The target was a PqqD family protein from unclassified Deltaproteobacteria, possibly one domain of it.

Target sequence: MNGNPVQVEGLEINEVVDGFIIYDSKTDRVHVLNHTAAFILQLCNGKHSIEEILEITQKAYSLPSIPEAEIREHVDRLTKEGLIRYD

Starting nanobody, numbered sequentially along the chain: DVQLVESGGGLVHPGGSLRLSCAASGRTFSKYTFGWFRQAPGKDREFVAAIKSSGGSTYYADSVQGRFTISRDNDKNSVYLQMNSLKPEDTAVYYCAAANINFITSVPEVYDYWGRGTQVTVSS

Predicted complex (target, then binder):
Amino acid sequence: MNGNPVQVEGLEINEVVDGFIIYDSKTDRVHVLNHTAAFILQLCNGKHSIEEILEITQKAYSLPSIPEAEIREHVDRLTKEGLIRYD
Amino acid sequence: DVQLVESGGGLVHPGGSLRLSCAASGRTFSKYTFGWFRQAPGKDREFVAAIKSSGGSTYYADSVQGRFTISRDNDKNSVYLQMNSLKPEDTAVYYCAAANINFITSVPEVYDYWGRGTQVTVSS
């Protein structure tokens, strides 16, 4: 059973016109995220389960249903990019 | 982690004004988006106002638009709610809330840190 997702240490999250630029000081890499991916990344603070992130995102974007596949795809991508880990 | 303490509540006549303060302690105040929520007896918690971590953008519930002003002072690690033209309907416990997120939102589940609240009573 996975724990809650949490940002890795050393990220600088900077808003730009069409999204966010994430600088990872430990790997010296830059990541470009759209607004949705950046919103999800910022919810990854160890205090929200994936199920809670789904519900929060639905409410925040006023969606008629939970977009589970899209949000899980964002979470998977953030994990593969090394931006989040599970506690 | 951040701890939040509200102050400035009290009893006021209709049409009067109050200024609520929220003192924040802990890390990196400037990265937090803050919100004010309120709860009247027997009612659900209601969004009042929010102020974004960067850029200072604000958002208000329709019921307070034009009467309330949210602001922040990063040097004093404080958030304020200036409440003018107060009505009996504004009577509630007011809560300060914070989230380490660079988005403005009325969704209470986004806010991870909450104060204990301060009572505002608007009565003749």

All structures and binding effects described here came from computation, and none was measured.

The first step combined F103->S, E109->M and Y113->N in the binder's CDR3 and scored far below the starting design. F103 had lain against the target's F20, A38, F39 and Q42. E109 had touched target I56 and formed a salt bridge with K59, while Y113 had hydrogen-bonded to K47. The variant could not be placed reliably on the target. Giving up a large nonpolar side chain, a charge pair and possibly a hydrogen bond offered several explanations that could not be separated.

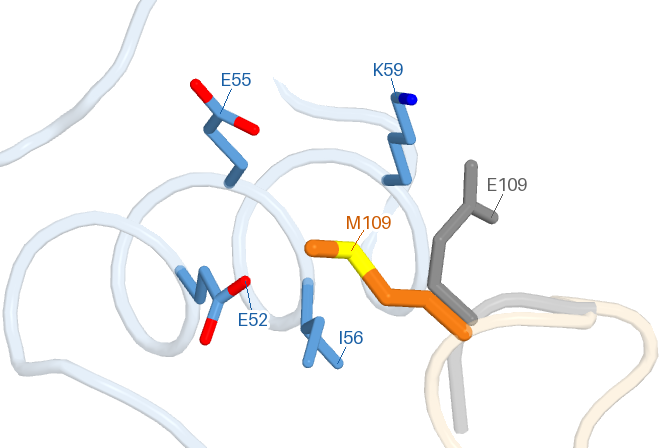
E109->M beside target E52, E55, I56 and K59, with the old side chain in gray, the new one in orange and target residues in blue. Here and below, any dashes link polar atoms that lie close in one sampled model; only those that persist from model to model count as bonds in the text.

The CDR3 substitutions N102->L, F103->I and I104->K brought a predicted gain, and this design became the reference. The binder shifted on the target. L102 kept the backbone hydrogen bond to target Q42 and the contact with F20, and also reached I13. I103 still met target F20, A38 and F39, adding H35 and a second backbone bond to Q42. Where I104 had made no lasting contact, K104 lay against target F39 and Y61, as the long hydrocarbon stem of lysine can do with aromatic rings.

Farther along the loop, binder E109 and D112 gained backbone bonds to target H48 and K47, respectively. E109 lost its salt bridge, and V107 drew back from target K59 and A60. The gain plausibly reflected a better seating of the whole loop, with no single substitution identifiable as the cause.

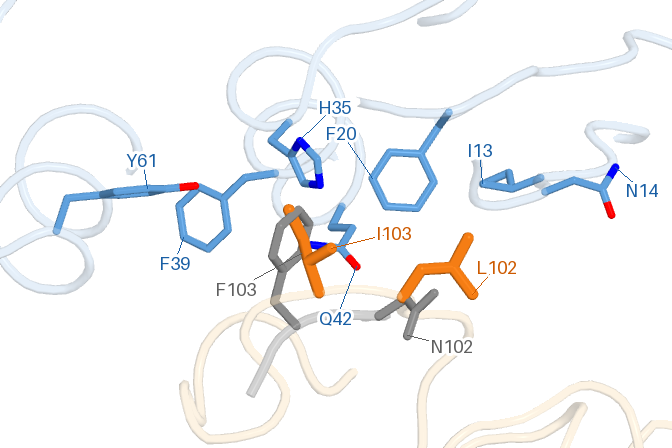
F103->I and N102->L with target I13, N14, F20, H35, F39, Q42 and Y61.

With N100->K, V107->L and V110->I in CDR3, the design ranked far worse than the reference. N100 had only grazed target I13, and V107 had brushed F39, I56 and A60, whereas V110 had rested on F39 and L43. No dependable binding mode emerged. All three replacements were larger, so crowding was a possibility, as was the added charge at binder position 100.

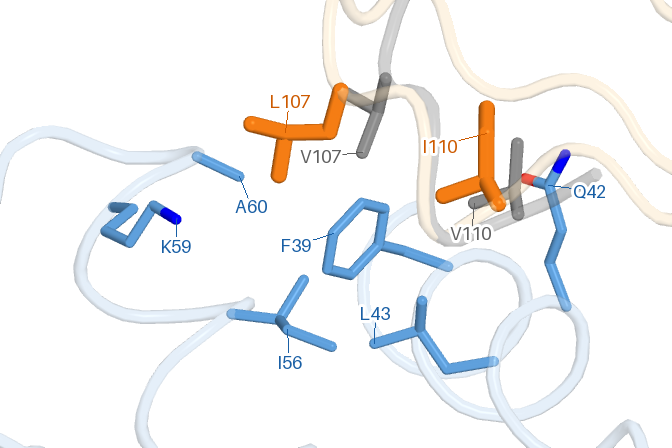
V110->I and V107->L near target F39, Q42, L43, I56, K59 and A60.

D112->S, made alone in CDR3, left the ranking essentially unchanged, and the reference was retained. Serine lost the aspartate's hydrogen bond to target N45 but preserved the backbone bond to K47. This suggested that the position contributed through its main chain and had little need of a negative charge.

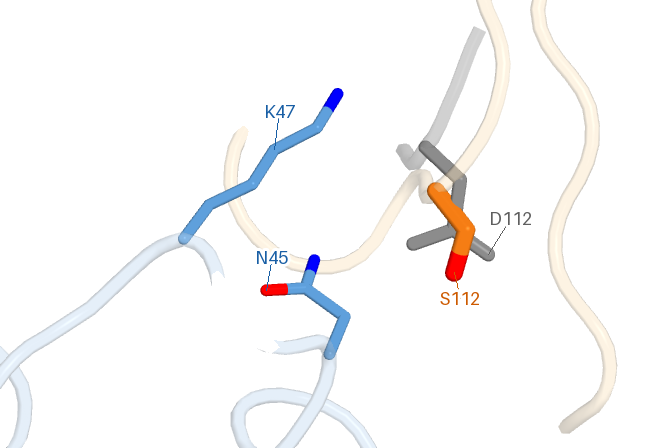
D112->S next to target N45 and K47.

K52->N in CDR2, together with N100->Y and L102->I in CDR3, produced a large predicted loss. K52 had formed a salt bridge with target E15, which neutral asparagine could not reproduce. Tyrosine added a bulky ring where N100 had skimmed target I13, and isoleucine altered the side chain that had fitted against I13 and F20. The modelled complex was too uncertain to show which mattered.

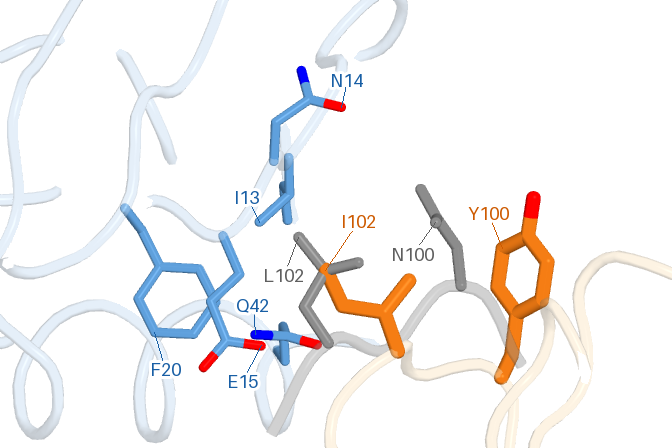
L102->I and N100->Y with target I13, N14, E15, F20 and Q42.

The next step introduced I101->H, L102->H and K104->A into CDR3 and also scored far below the reference. I101 had contacted target Q42, L102 had met I13 and F20, and K104 had lain along F39 and Y61. No credible placement was found for the variant. Two polar rings and a short methyl group were probably poor replacements for these largely nonpolar contacts.

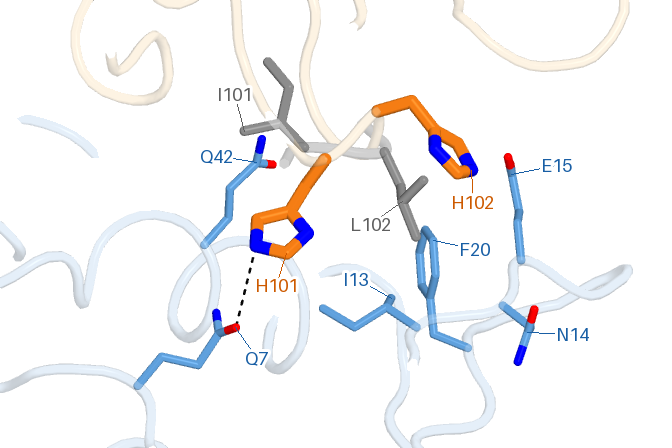
L102->H and I101->H among target Q7, I13, N14, E15, F20 and Q42.

A large predicted loss followed I101->L, E109->R and Y111->F, all in CDR3. Beforehand, I101 had touched target Q42, and Y111 had made glancing contact with N45 and K47. E109 had rested against target H48 and I56, with a backbone bond to H48. Its charge reversal was the most drastic chemical change, but without a trustworthy model of the complex, the two conservative substitutions remained suspects as well.

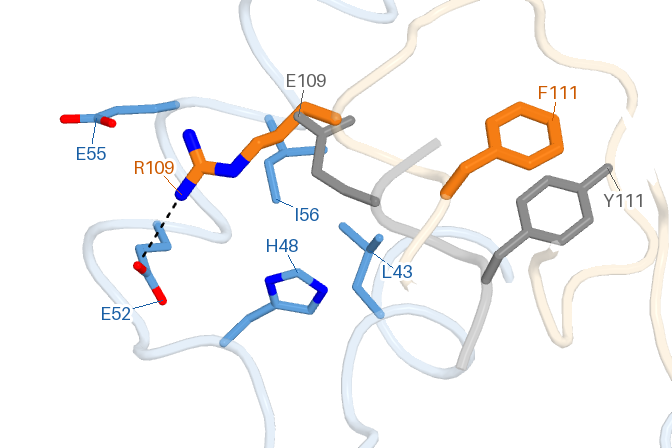
E109->R and Y111->F near target L43, H48, E52, E55 and I56.

The design carrying K52->R in CDR2 and I103->P and Y113->H in CDR3 ranked far worse. Its position on the target was unresolved. Arginine could in principle have kept the salt bridge to target E15, and Y113 no longer had a stable contact to lose. I103, however, had touched target F20, H35, A38 and F39 and made a backbone bond to Q42. Proline lacks an amide hydrogen and restricts the main chain, which made it the likeliest cause, although it was not tested alone.

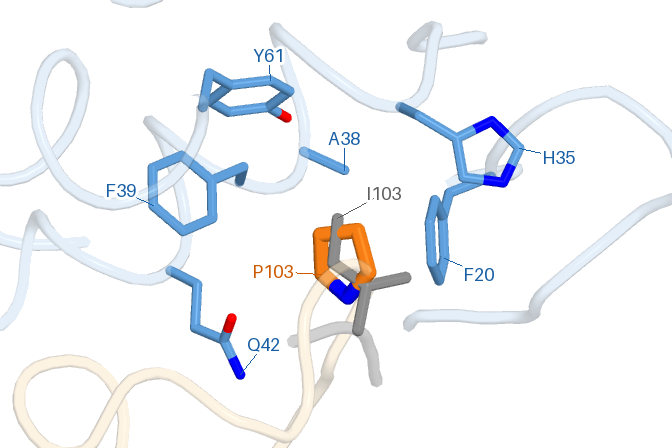
I103->P with target F20, H35, A38, F39, Q42 and Y61.

On its own, L102->S in CDR3 scored far below the reference. Leucine had contacted target I13 and F20 while its backbone bonded to Q42, and with serine no convincing complex was obtained. Both leucine and the original asparagine had reached F20, so serine may have been too small to support this part of the loop.

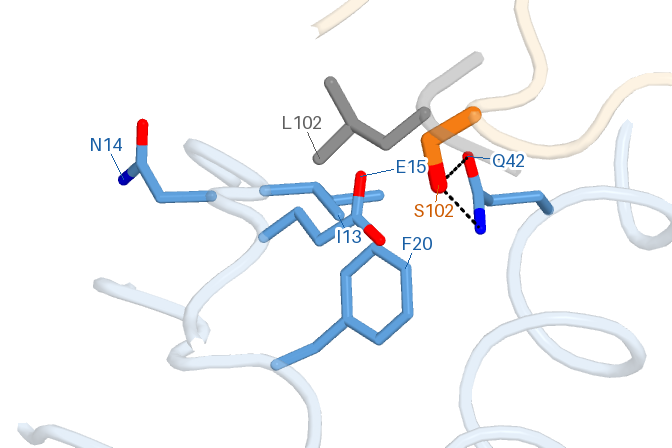
L102->S beside target I13, N14, E15, F20 and Q42.

Another single CDR3 substitution, K104->F, gave a predicted loss. An aromatic ring might have seemed a natural partner for target F39 and Y61, but phenylalanine did not maintain the lysine's contact with either. Binder I101 gained contact with target F39, and V107 returned to K59 and A60, while the backbone bonds from E109 to target H48 and from D112 to K47 disappeared. Since the original isoleucine had also failed to engage, the site appeared to suit lysine's flexible reach better than hydrophobic bulk.

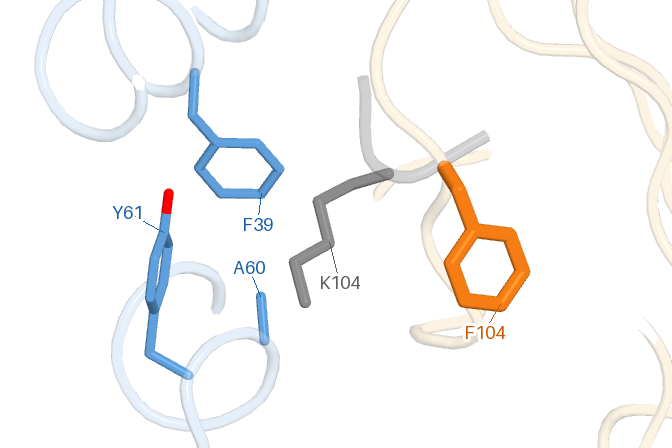
K104->F near target F39, A60 and Y61.

T105->S, V107->I and D112->Q in CDR3 together scored above the reference and were carried forward. Position 105 had no persistent target contact before or after. I107, one carbon larger than valine, made a firmer contact with target A60. Q112 kept the backbone bond to target K47 and lay against N45 in place of hydrogen-bonding to it.

Elsewhere, binder N100 gained a hydrogen bond to target Q7, I101 took over the contacts with I13 and F20 from L102, and I103 lost touch with H35. The benefit could have come from this rearrangement as much as from any one new side chain.

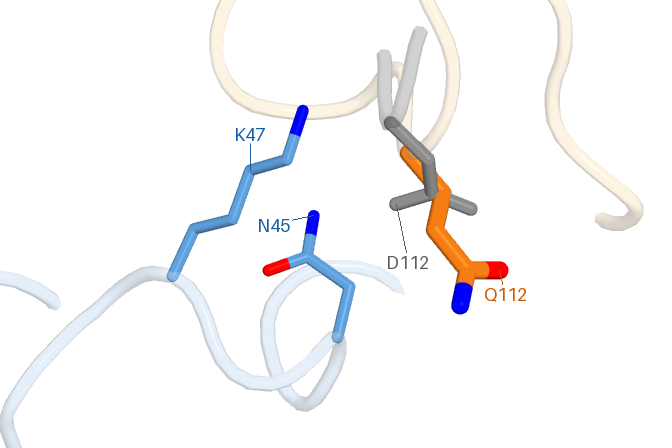
D112->Q next to target N45 and K47.

T33->S in CDR1 ranked better and became the new reference. Neither threonine nor serine made a sustained contact with the target, so the contacts did not explain the gain.

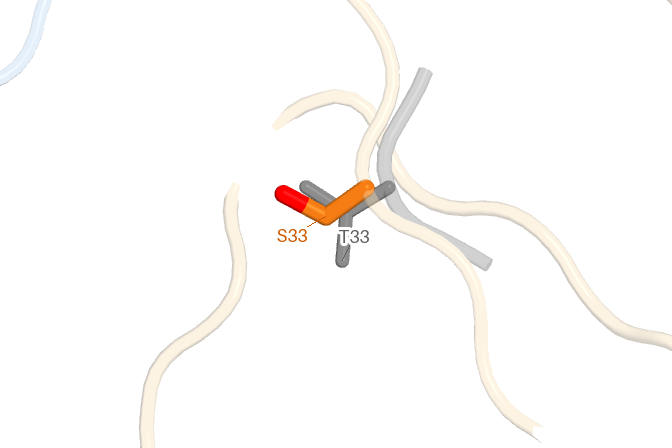
T33->S, with no target residue close enough to be drawn.

Combining R27->G in CDR1 with N100->S and I103->A in CDR3 led to a large predicted loss. The binder moved, and its marginal contact from position 27 to target E9 vanished. S100 made a backbone bond to target Q42 in place of the asparagine's bond to Q7. A103 left target F20, A38 and Q42 and sat against F39, A60 and Y61. Binder K52 also lost its salt bridge to target E15, and I101 moved from I13 and L41 to A38 and F39. The smaller side chains had apparently let the loop slip out of register, and new contacts, including a hydrogen bond from binder K31 to target N14, did not compensate.

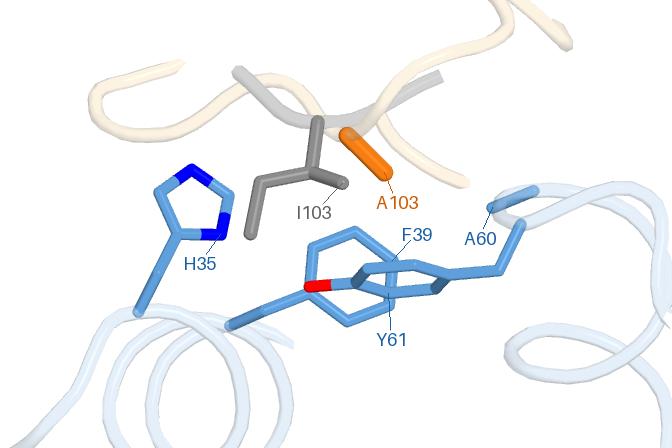
I103->A with target H35, F39, A60 and Y61, the old binder superimposed on the new pose.

K31->R in CDR1, with I101->K and I103->M in CDR3, ranked far worse than the reference. Arginine lost the salt bridge that K31 had made with target E12, despite carrying the same charge. I101 had nestled among target I13, F20, L41 and Q42, whereas lysine retained only I13 and a backbone bond to Q42. M103 exchanged target F39 for H35, and binder N100 lost its bond to Q7. Placing a charge in the mostly nonpolar site at position 101 was a plausible contributor.

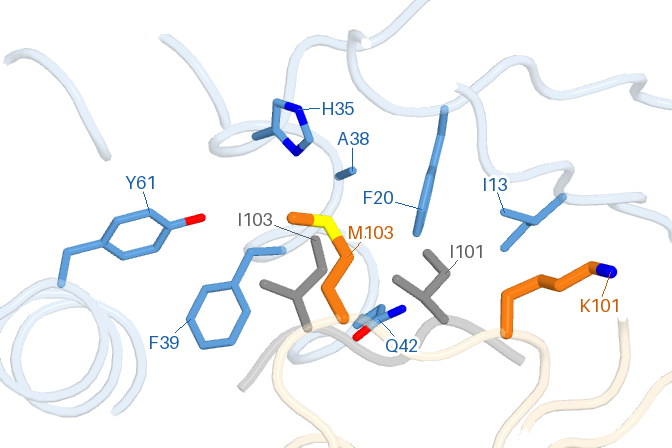
I103->M and I101->K among target I13, F20, H35, A38, F39, Q42 and Y61.

L102->I in CDR3, this time alone, scored below the reference. The backbone bond to target Q42 gave way to a faint contact, and new contacts from binder K104 to target A60 and from I107 to F39 did not make up for it. Isoleucine branches closer to the main chain than leucine or asparagine, which may have disturbed the geometry of that bond.

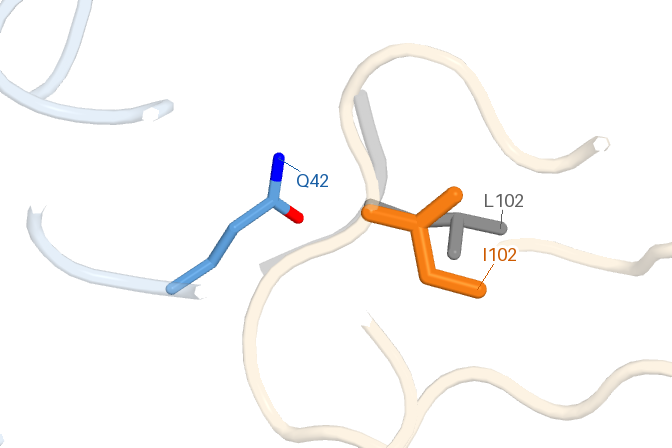
L102->I beside target Q42.

For K31->R in CDR1 with L102->F and Q112->D in CDR3, the result was a predicted loss. R31 again failed to pair with target E12 and only brushed L11. F102 lost the backbone bond to target Q42, although binder I101 gained one. D112 recovered the hydrogen bond to target N45 and kept the backbone bond to K47. The broken interactions at binder positions 31 and 102 seemed the likelier causes.

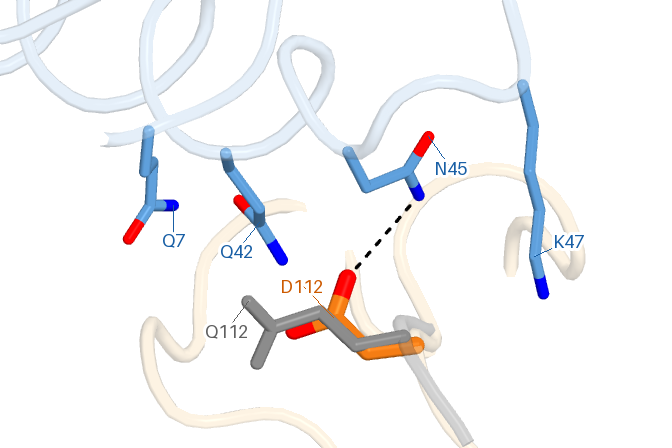
Q112->D with target Q7, Q42, N45 and K47.

The best design overall was the reference established by T33->S, which also carried N102->L, F103->I, I104->K, T105->S, V107->I and D112->Q. It ranked far better than the start, and its interface was predicted with confidence.

Final sequence: DVQLVESGGGLVHPGGSLRLSCAASGRTFSKYSFGWFRQAPGKDREFVAAIKSSGGSTYYADSVQGRFTISRDNDKNSVYLQMNSLKPEDTAVYYCAAANILIKSSIPEVYQYWGRGTQVTVSS

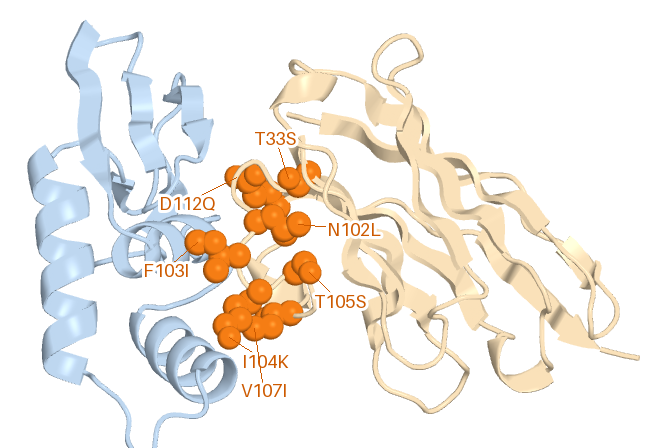
The whole final complex, with the target in pale blue, the binder in pale orange and side chains that differ from the start as orange spheres.

Against this target, the predictions favored a CDR3 that combined aliphatic packing with main-chain hydrogen bonds. Binder I101 and I103 covered the mostly nonpolar surface of target I13, F20, A38, F39 and L41. The backbones of binder L102 and I103 bonded to target Q42, and leucine at 102 ranked better than serine or isoleucine. Position 104 suited a long, flexible lysine, which lay against target F39 and Y61 and bonded to the backbone of A60. Binder I107 and V110 added nonpolar contacts with target A60 and Q42, while E109 and Q112 made backbone bonds to H48 and K47, with some freedom of side chain at 112.

Around this core, the favored design had binder K31 and K52 paired with target E12 and E15, N100 bonded to target Q7, and serine at binder position 33. The predictions most directly disfavored shrinking or β-branching binder position 102 and putting phenylalanine at 104. On weaker evidence from combined substitutions, they also argued against charge at 101, small residues or proline at 103, arginine at 31 and charge reversal at 109.